Designing a nanobody against an Mth938-like protein

The target is an Mth938-like domain-containing protein from Alphaproteobacteria.

Target sequence: MTTPTDKTLPMPDPSERQVIQSYGDGGFRVSNVRHDGAIIVTASRTVAWADAAVAALAPETMAEEIDVLVIGCGTRATFVTPAIRETFKRRGVALEVADTPAACRTYNILLSEGRRVAAALLPVP

Starting nanobody, numbered sequentially rather than by an antibody scheme: QVQLVESGGGSVQAGGSLRLSCAASGSTFFIQIMAWFRQAPGKGREGVAVIDSDGKTYDAVKGRFTISQDNAKNTLYLQMNSLKPEDTAMYYCAASLGAPISGDWLDEDLYDYWGQGTQVTVSS

Modelled complex:
């Protein structure tokens, strides 16, 4: 008899954290689970990014305390307005904006360094 | 943080063999792919072989070089057989914390961490 492990528990050990393993084909593999479409990833959970729009991001969307949000803009990085950056800055959150491949690696790098990081990712082919 | 240290380089006659090792330490749980690259004098750095966490491999040197790893020891290997003078280069171990599902895994821009290199010299 096996007991399921709940990976949505807050602030898991590093080995239990959500790690973005791969990207492409319109989705992501996160901690051995395939996710199609746009996602939001925190150390404790991965969920669908319903609006899939950078303009709709707010600190409340992350549902946990972070210091850095990495934004993966798809096949190429796009501009994030000063208004959006200021909204996150007021909550102490720096934004890192890149194309999605770079964003996936940046998220994992920051996570591996012990940073409180989340990622909002648009998919790539 | 990931640290990579290569060893096993040296000088060998053409037709000989060498086995390179790369010890990985630090946050190795986050590594998704590891690779060997090489750079000959006056040339750009090129991919030699790559292996993912599931053991799937790609190699650029048909049938002569074999990449492998020992997950228990966090060690990457490159078995180099039938060496030729054109294999003379500095060999680098590299690791990436994320990989495309498809595409060119031998693209050096995918790799976030690099070792210092180990020299391989193959004489005629």

All structures and outcomes here are computed, with each replacement's effect judged from a predicted interface rather than measured.

1. Q: Binder Phe30 in CDR1 rests against target Val19, Leu111 and Ser112, while Ser96 in CDR3 grazes target Arg105. What do F30Y and S96F do together? A: The variant ranks far worse and is dropped. No reliable binding pose emerges, so contacts cannot explain the result. Either enlarged side chain might crowd the interface.

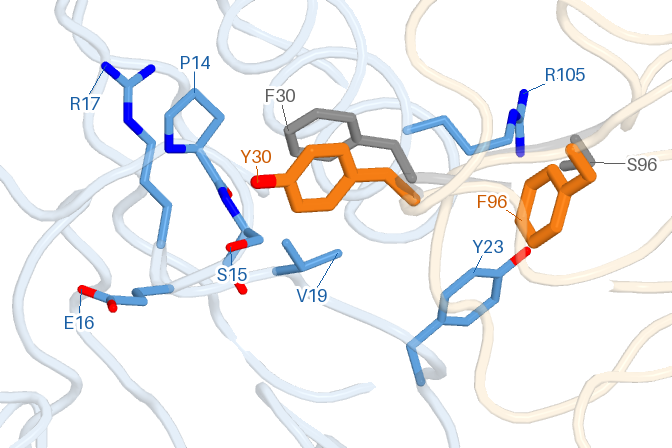
F30Y and S96F laid onto the earlier design's pose near target Val19 and Arg105, with old side chains gray, new ones orange and target residues blue. Here and below, any dashes link polar atoms that lie close in one sampled model; the description keeps to bonds found in a majority of the models.

2. Q: Binder Leu97 lies against target Asn108 and Ile109, and its backbone hydrogen-bonds to Asn108. What happens when L97F is paired with S96A, at the serine grazing target Arg105? A: The modelled interface improves, making this the best design so far. Both positions keep their contacts. The phenylalanine ring may cover the target helix more fully, though the credit cannot be divided.

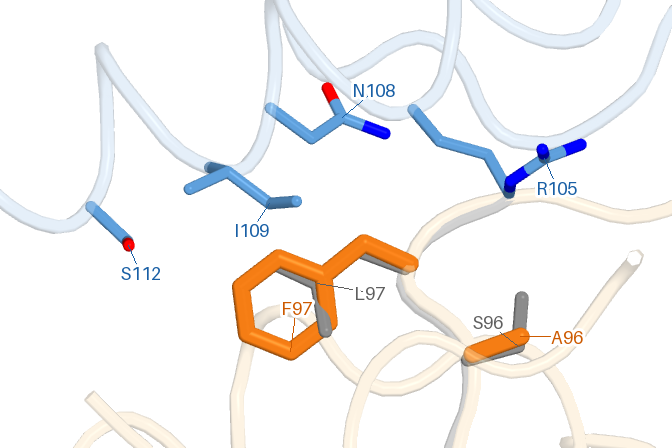
L97F and S96A with target Arg105, Asn108, Ile109 and Ser112.

3. Q: Binder Phe30 now touches target Pro14 as well, Pro100 sits on target Tyr23, and Asp112 forms a salt bridge with target Arg105. How does a variant with F30M, P100L and D112S fare? A: Predicted binding is greatly reduced, and it is discarded. Met30 trades Pro14 for target Asn108, Leu100 stays on Tyr23, and the new serine cannot make the salt bridge. Binder Phe97 also loses its backbone hydrogen bond, and Asp54 its salt bridge to target Arg29. Lost polar pairing is a plausible cause, but no replacement is isolated.

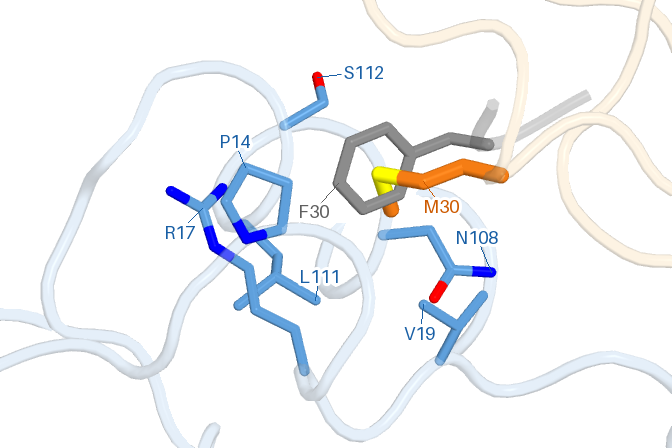
F30M with target Pro14, Val19, Asn108, Leu111 and Ser112.

4. Q: Binder Phe29 lies on target Pro14 and Ser15. What does adding a hydroxyl through F29Y do? A: Predicted binding is essentially unchanged, so phenylalanine stays. Tyr29 touches only Pro14, and its hydroxyl finds no hydrogen-bond partner on the target, which may explain the lack of gain.

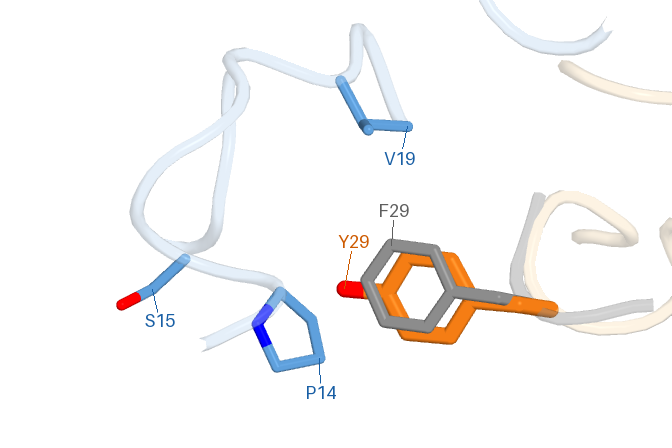
F29Y with target Pro14, Ser15 and Val19.

5. Q: Binder Phe29 and Phe30 together cover target Pro14, Ser15, Val19, Leu111 and Ser112, and the backbone of Ala99 bonds to that of target Gln21 and Tyr23. What follows from F29S, F30S and A99V? A: The modelled interface deteriorates sharply, and none is kept. The nanobody has no dependable pose. Removing both rings strips away much nonpolar surface, a likely cost, although the valine may contribute.

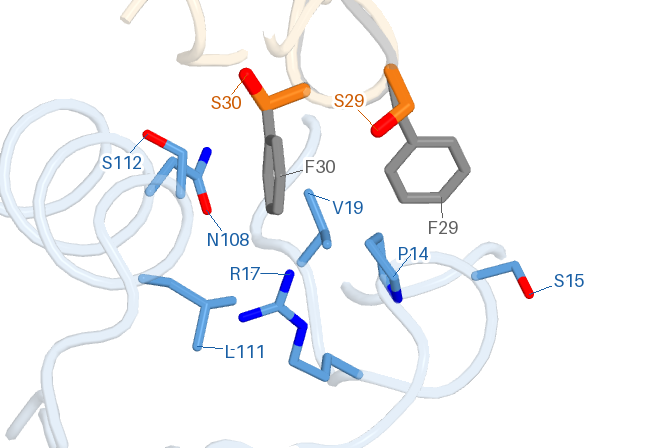
F30S and F29S laid onto the earlier design's pose near target Pro14, Ser15, Val19, Leu111 and Ser112.

6. Q: Binder Phe29 touches target Pro14 and Ser15, Ser53 in CDR2 has no stable target contact, and Phe97 covers target Asn108 and Ile109. What about F29S, S53N and F97L? A: The variant ranks about the same and is not adopted. Neither Ser29 nor Asn53 holds a contact, while Leu97 keeps those of the phenylalanine. The ring at 29 therefore seems dispensable, which shifts suspicion for the previous result toward F30S or A99V.

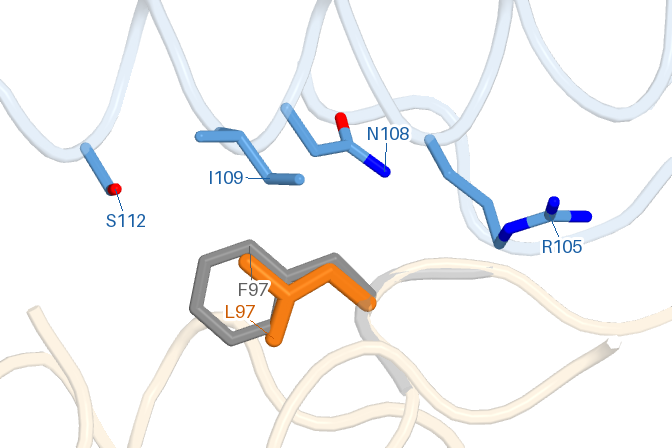
F97L with target Arg105, Asn108, Ile109 and Ser112.

7. Q: What happens when F97W alone enlarges the binder ring that sits on target Asn108 and Ile109? A: It is expected to hurt badly, and Phe97 remains. The complex cannot be modelled with confidence. Since leucine and phenylalanine both fit, tryptophan is probably too bulky for the space beside the helix.

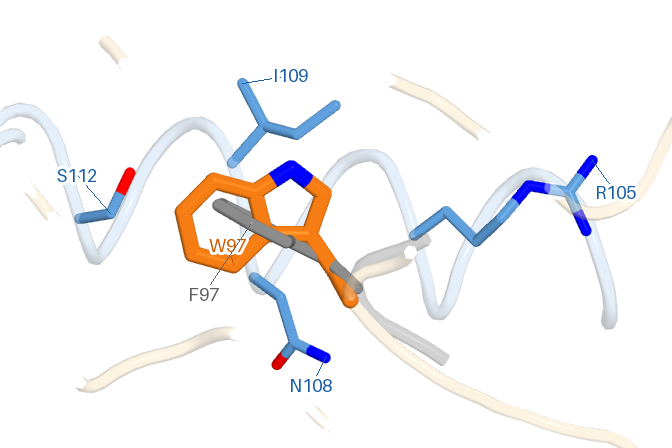
F97W with target Arg105, Asn108, Ile109 and Ser112.

8. Q: Binder Gly98 only brushes target Ile20, Gln21, Tyr23 and Arg105. What does G98A change? A: Predicted binding is improved, and this becomes the best design so far. Ala98 nestles against target Tyr23, Cys104 and Arg105. Elsewhere, binder Tyr113 gains contact with target Ile109, while Asp54 loses its salt bridge to target Arg29. The methyl group probably fills a small hollow between strand and helix, and may also steady the loop.

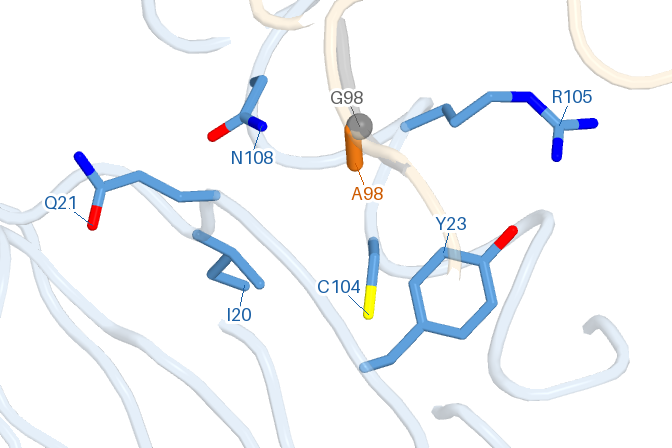
G98A with target Ile20, Gln21, Tyr23, Cys104 and Arg105.

9. Q: Binder Phe29 rests on target Pro14 and Ser15, Ala96 makes no lasting target contact, and Ala98 meets target Tyr23, Cys104 and Arg105. How do F29Y, A96S and A98V compare? A: The ranking hardly moves, so the best design so far stands. Tyr29 and Val98 keep the same partners, and Ser96 skims Arg105. The backbones of binder Ala99 and Ile101 gain hydrogen bonds to target Ser22, while Ala99 loses its bond to Tyr23. Valine seems to be accommodated by a small adjustment of the loop.

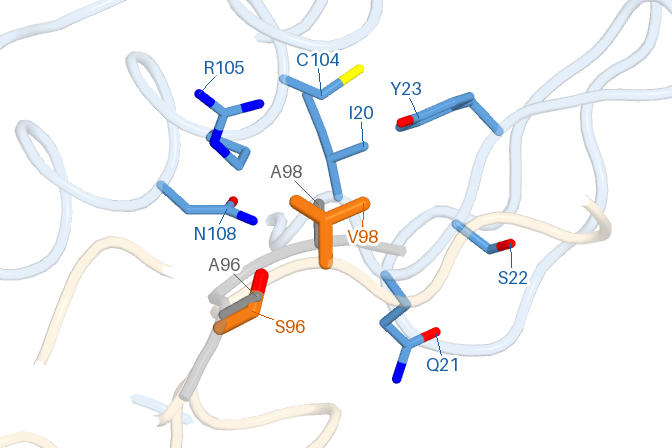
A98V and A96S with target Ser22, Tyr23, Cys104 and Arg105.

10. Q: Binder Ala98 occupies the hollow by target Cys104, Ile101 lies along target Ser22, Tyr23 and Gly24, and Asp112 pairs with target Arg105. What comes of A98L, I101E and D112W? A: This variant ranks far worse and is set aside. Leu98 reaches further, to target Ile20 and Ser22, and binder Ala99 loses its backbone bond to Tyr23. Glu101 bonds to Ser22 and forms a salt bridge with target Arg34, but sits near the like charge of target Asp25. Trp112 gives up the Arg105 bridge. Crowding, repulsion and the lost bridge could each contribute.

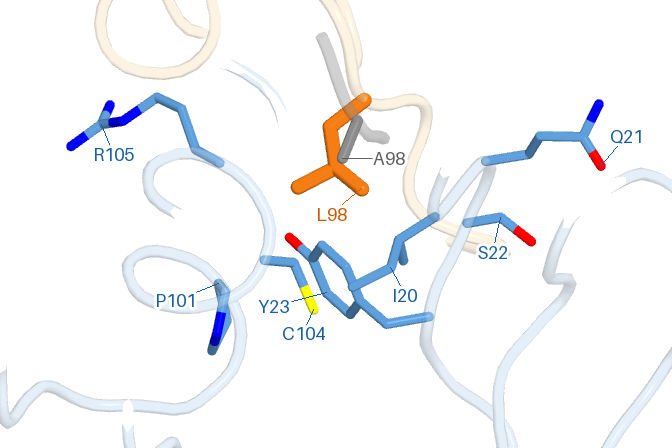
A98L with target Ile20, Ser22, Tyr23, Cys104 and Arg105.

11. Q: Binder Phe29 touches target Pro14 and Ser15, Ile33 has no steady target partner, and Ser102 just reaches target Asp25. What is the effect of F29Y, I33L and S102Y? A: The variant ranks better, and all three carry forward. Tyr29 now lies against target Arg17 and hydrogen-bonds to it, Tyr102 rests on Asp25, and Leu33 still has no steady partner. Tyrosine suits such polar surroundings by offering both a broad ring and a hydroxyl. F29Y made no difference alone earlier, so the gain may come from Tyr102 or from the combination.

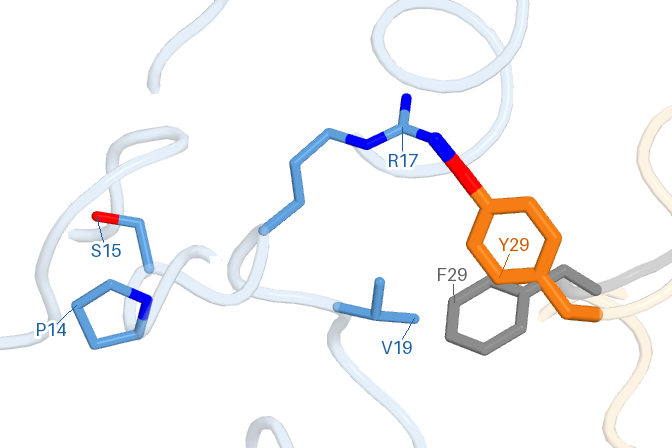
F29Y with target Pro14, Ser15, Arg17 and Val19.

12. Q: Binder Phe97 and Tyr113 both press on target Ile109, with Phe97 also on Asn108. Where do F97L and Y113H lead? A: The modelled interface deteriorates, and both rings are retained. The new residues keep the same partners, and binder Ser27 gains a hydrogen bond to the backbone of target Ser112, so the contacts give no clear explanation. Leu97 was tolerated before, suggesting that the smaller, more polar histidine, or both replacements together, may cover Ile109 less well.

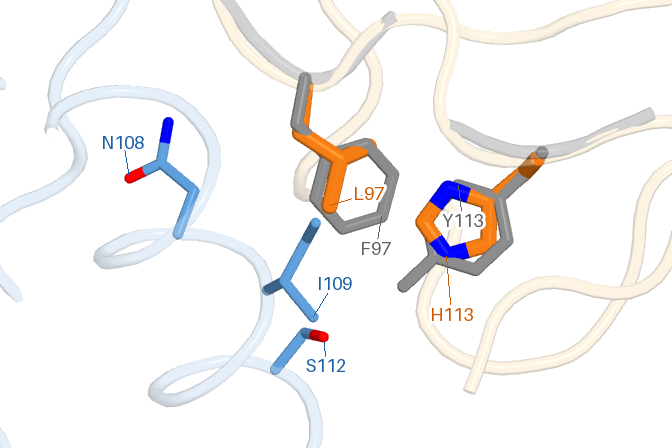
F97L and Y113H with target Asn108, Ile109 and Ser112.

13. Q: Binder Ala99 pairs through its backbone with target Gln21 and Tyr23, and Tyr102 lies on target Asp25. What do A99V and Y102L bring? A: Predicted binding is reduced, so neither is kept. Val99 preserves the backbone bonds and adds contact with target Ser22, but Leu102 has no stable hold on the target. Losing the ring against Asp25 may be the cost, though valine is not cleared.

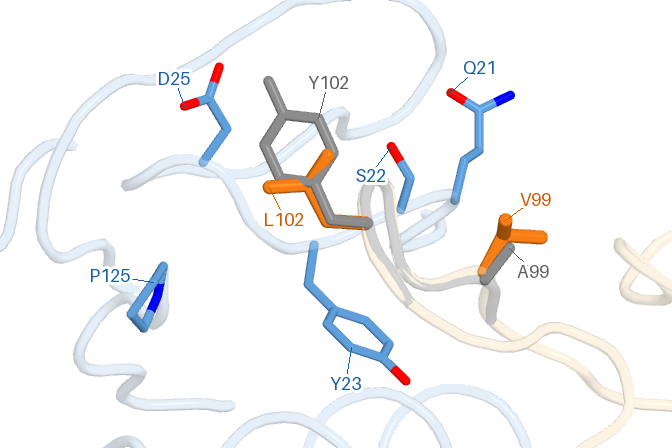
A99V and Y102L with target Gln21, Ser22, Tyr23 and Asp25.

14. Q: Binder Phe30 sits among target Val19, Asn108, Leu111 and Ser112, and Ala98 against target Tyr23, Cys104 and Arg105. How does the design respond to F30Y with A98L? A: It ranks far worse, and the pair is dropped. Tyr30 hydrogen-bonds to the backbone of target Pro14 but leaves Asn108 and Leu111. Leu98 extends to target Ile20 and Gln21, and binder Ala99 again loses its backbone bond to Tyr23. The hydroxyl may draw the ring off its patch, while leucine may overfill the hollow.

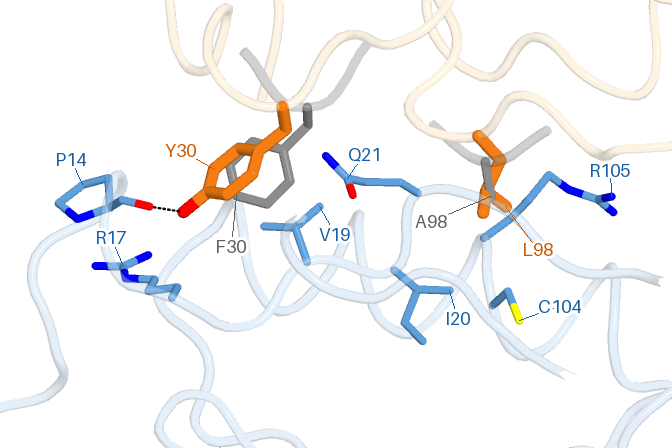
A98L and F30Y with target Pro14, Val19, Ile20, Gln21, Cys104 and Arg105.

15. Q: Binder Ser27 lightly touches target Ser112, and Phe97 covers target Asn108 and Ile109. What results from S27Y and F97G? A: The pair is expected to hurt severely and is not carried forward. Tyr27 gains packing against target Pro14 and Ser112. Gly97 keeps the backbone bond to Asn108 but loses its packing, while binder Phe30 leaves target Leu111 and Ala98 leaves target Cys104. An emptied space and a floppier loop are likely causes, though Tyr27 could share the blame.

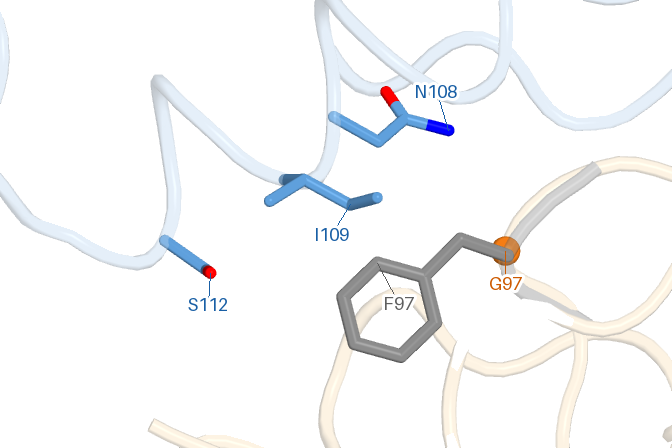
F97G with target Asn108, Ile109 and Ser112.

16. Q: Binder Asp112 forms a salt bridge with target Arg105 and touches target Ile109. What does the neutral amide of D112Q do? A: Predicted binding is reduced, so aspartate stays. Gln112 touches both residues but cannot form the salt bridge. Binder Asp109 also loses its backbone hydrogen bond to Arg105, and Tyr113 its contact with Ile109. This lone replacement suggests that the negative charge helps hold this part of CDR3 in place.

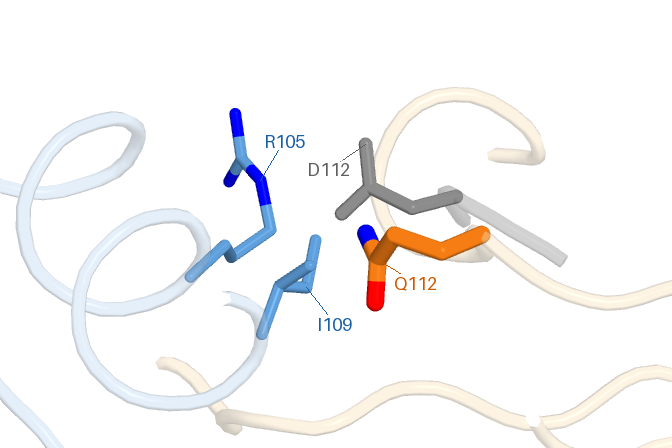
D112Q with target Arg105 and Ile109.

The best design overall is variant 11, which carries F29Y, I33L, S96A, L97F, G98A and S102Y. It ranks far better than the starting nanobody, and its interface is predicted with confidence.

Final sequence: QVQLVESGGGSVQAGGSLRLSCAASGSTYFIQLMAWFRQAPGKGREGVAVIDSDGKTYDAVKGRFTISQDNAKNTLYLQMNSLKPEDTAMYYCAAAFAAPIYGDWLDEDLYDYWGQGTQVTVSS

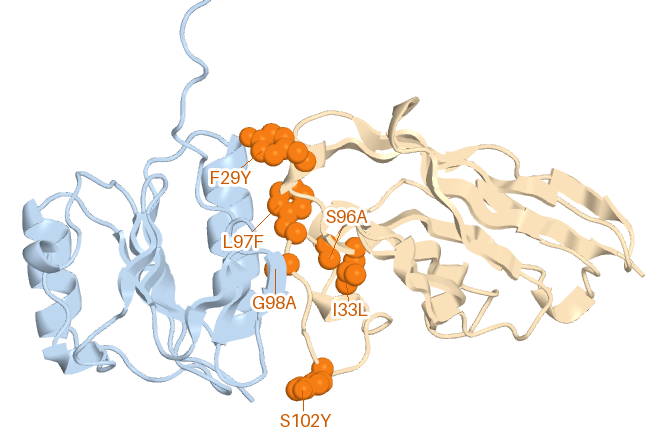
The whole final complex, with the target pale blue, the binder pale orange and side chains that differ from the start as orange spheres.

Against this target, the predictions favor a CDR3 that pairs its backbone with target Gln21 and Tyr23, through binder positions 99 and 101, while fitting closely against the neighboring helix. Binder position 97 calls for phenylalanine or leucine over target Asn108 and Ile109. Position 98 calls for a small nonpolar side chain by target Tyr23 and Cys104, with alanine helping and valine apparently tolerated. Position 112 does best with aspartate facing target Arg105.

The predictions also favor binder Phe30 on target Val19 and Leu111, Tyr102 on target Asp25 and Tyr113 on target Ile109, although these positions were only changed alongside others. Binder position 29 is more forgiving, with tyrosine able to reach target Arg17.

In the binder, they argue most directly against tryptophan at 97 and against removing the charge at 112. Glycine at 97, leucine at 98 and every replacement tried at 30 appear only in variants that rank far worse. Extra contacts do not ensure better predicted binding, especially when backbone pairing or the Arg105 salt bridge is lost along the way.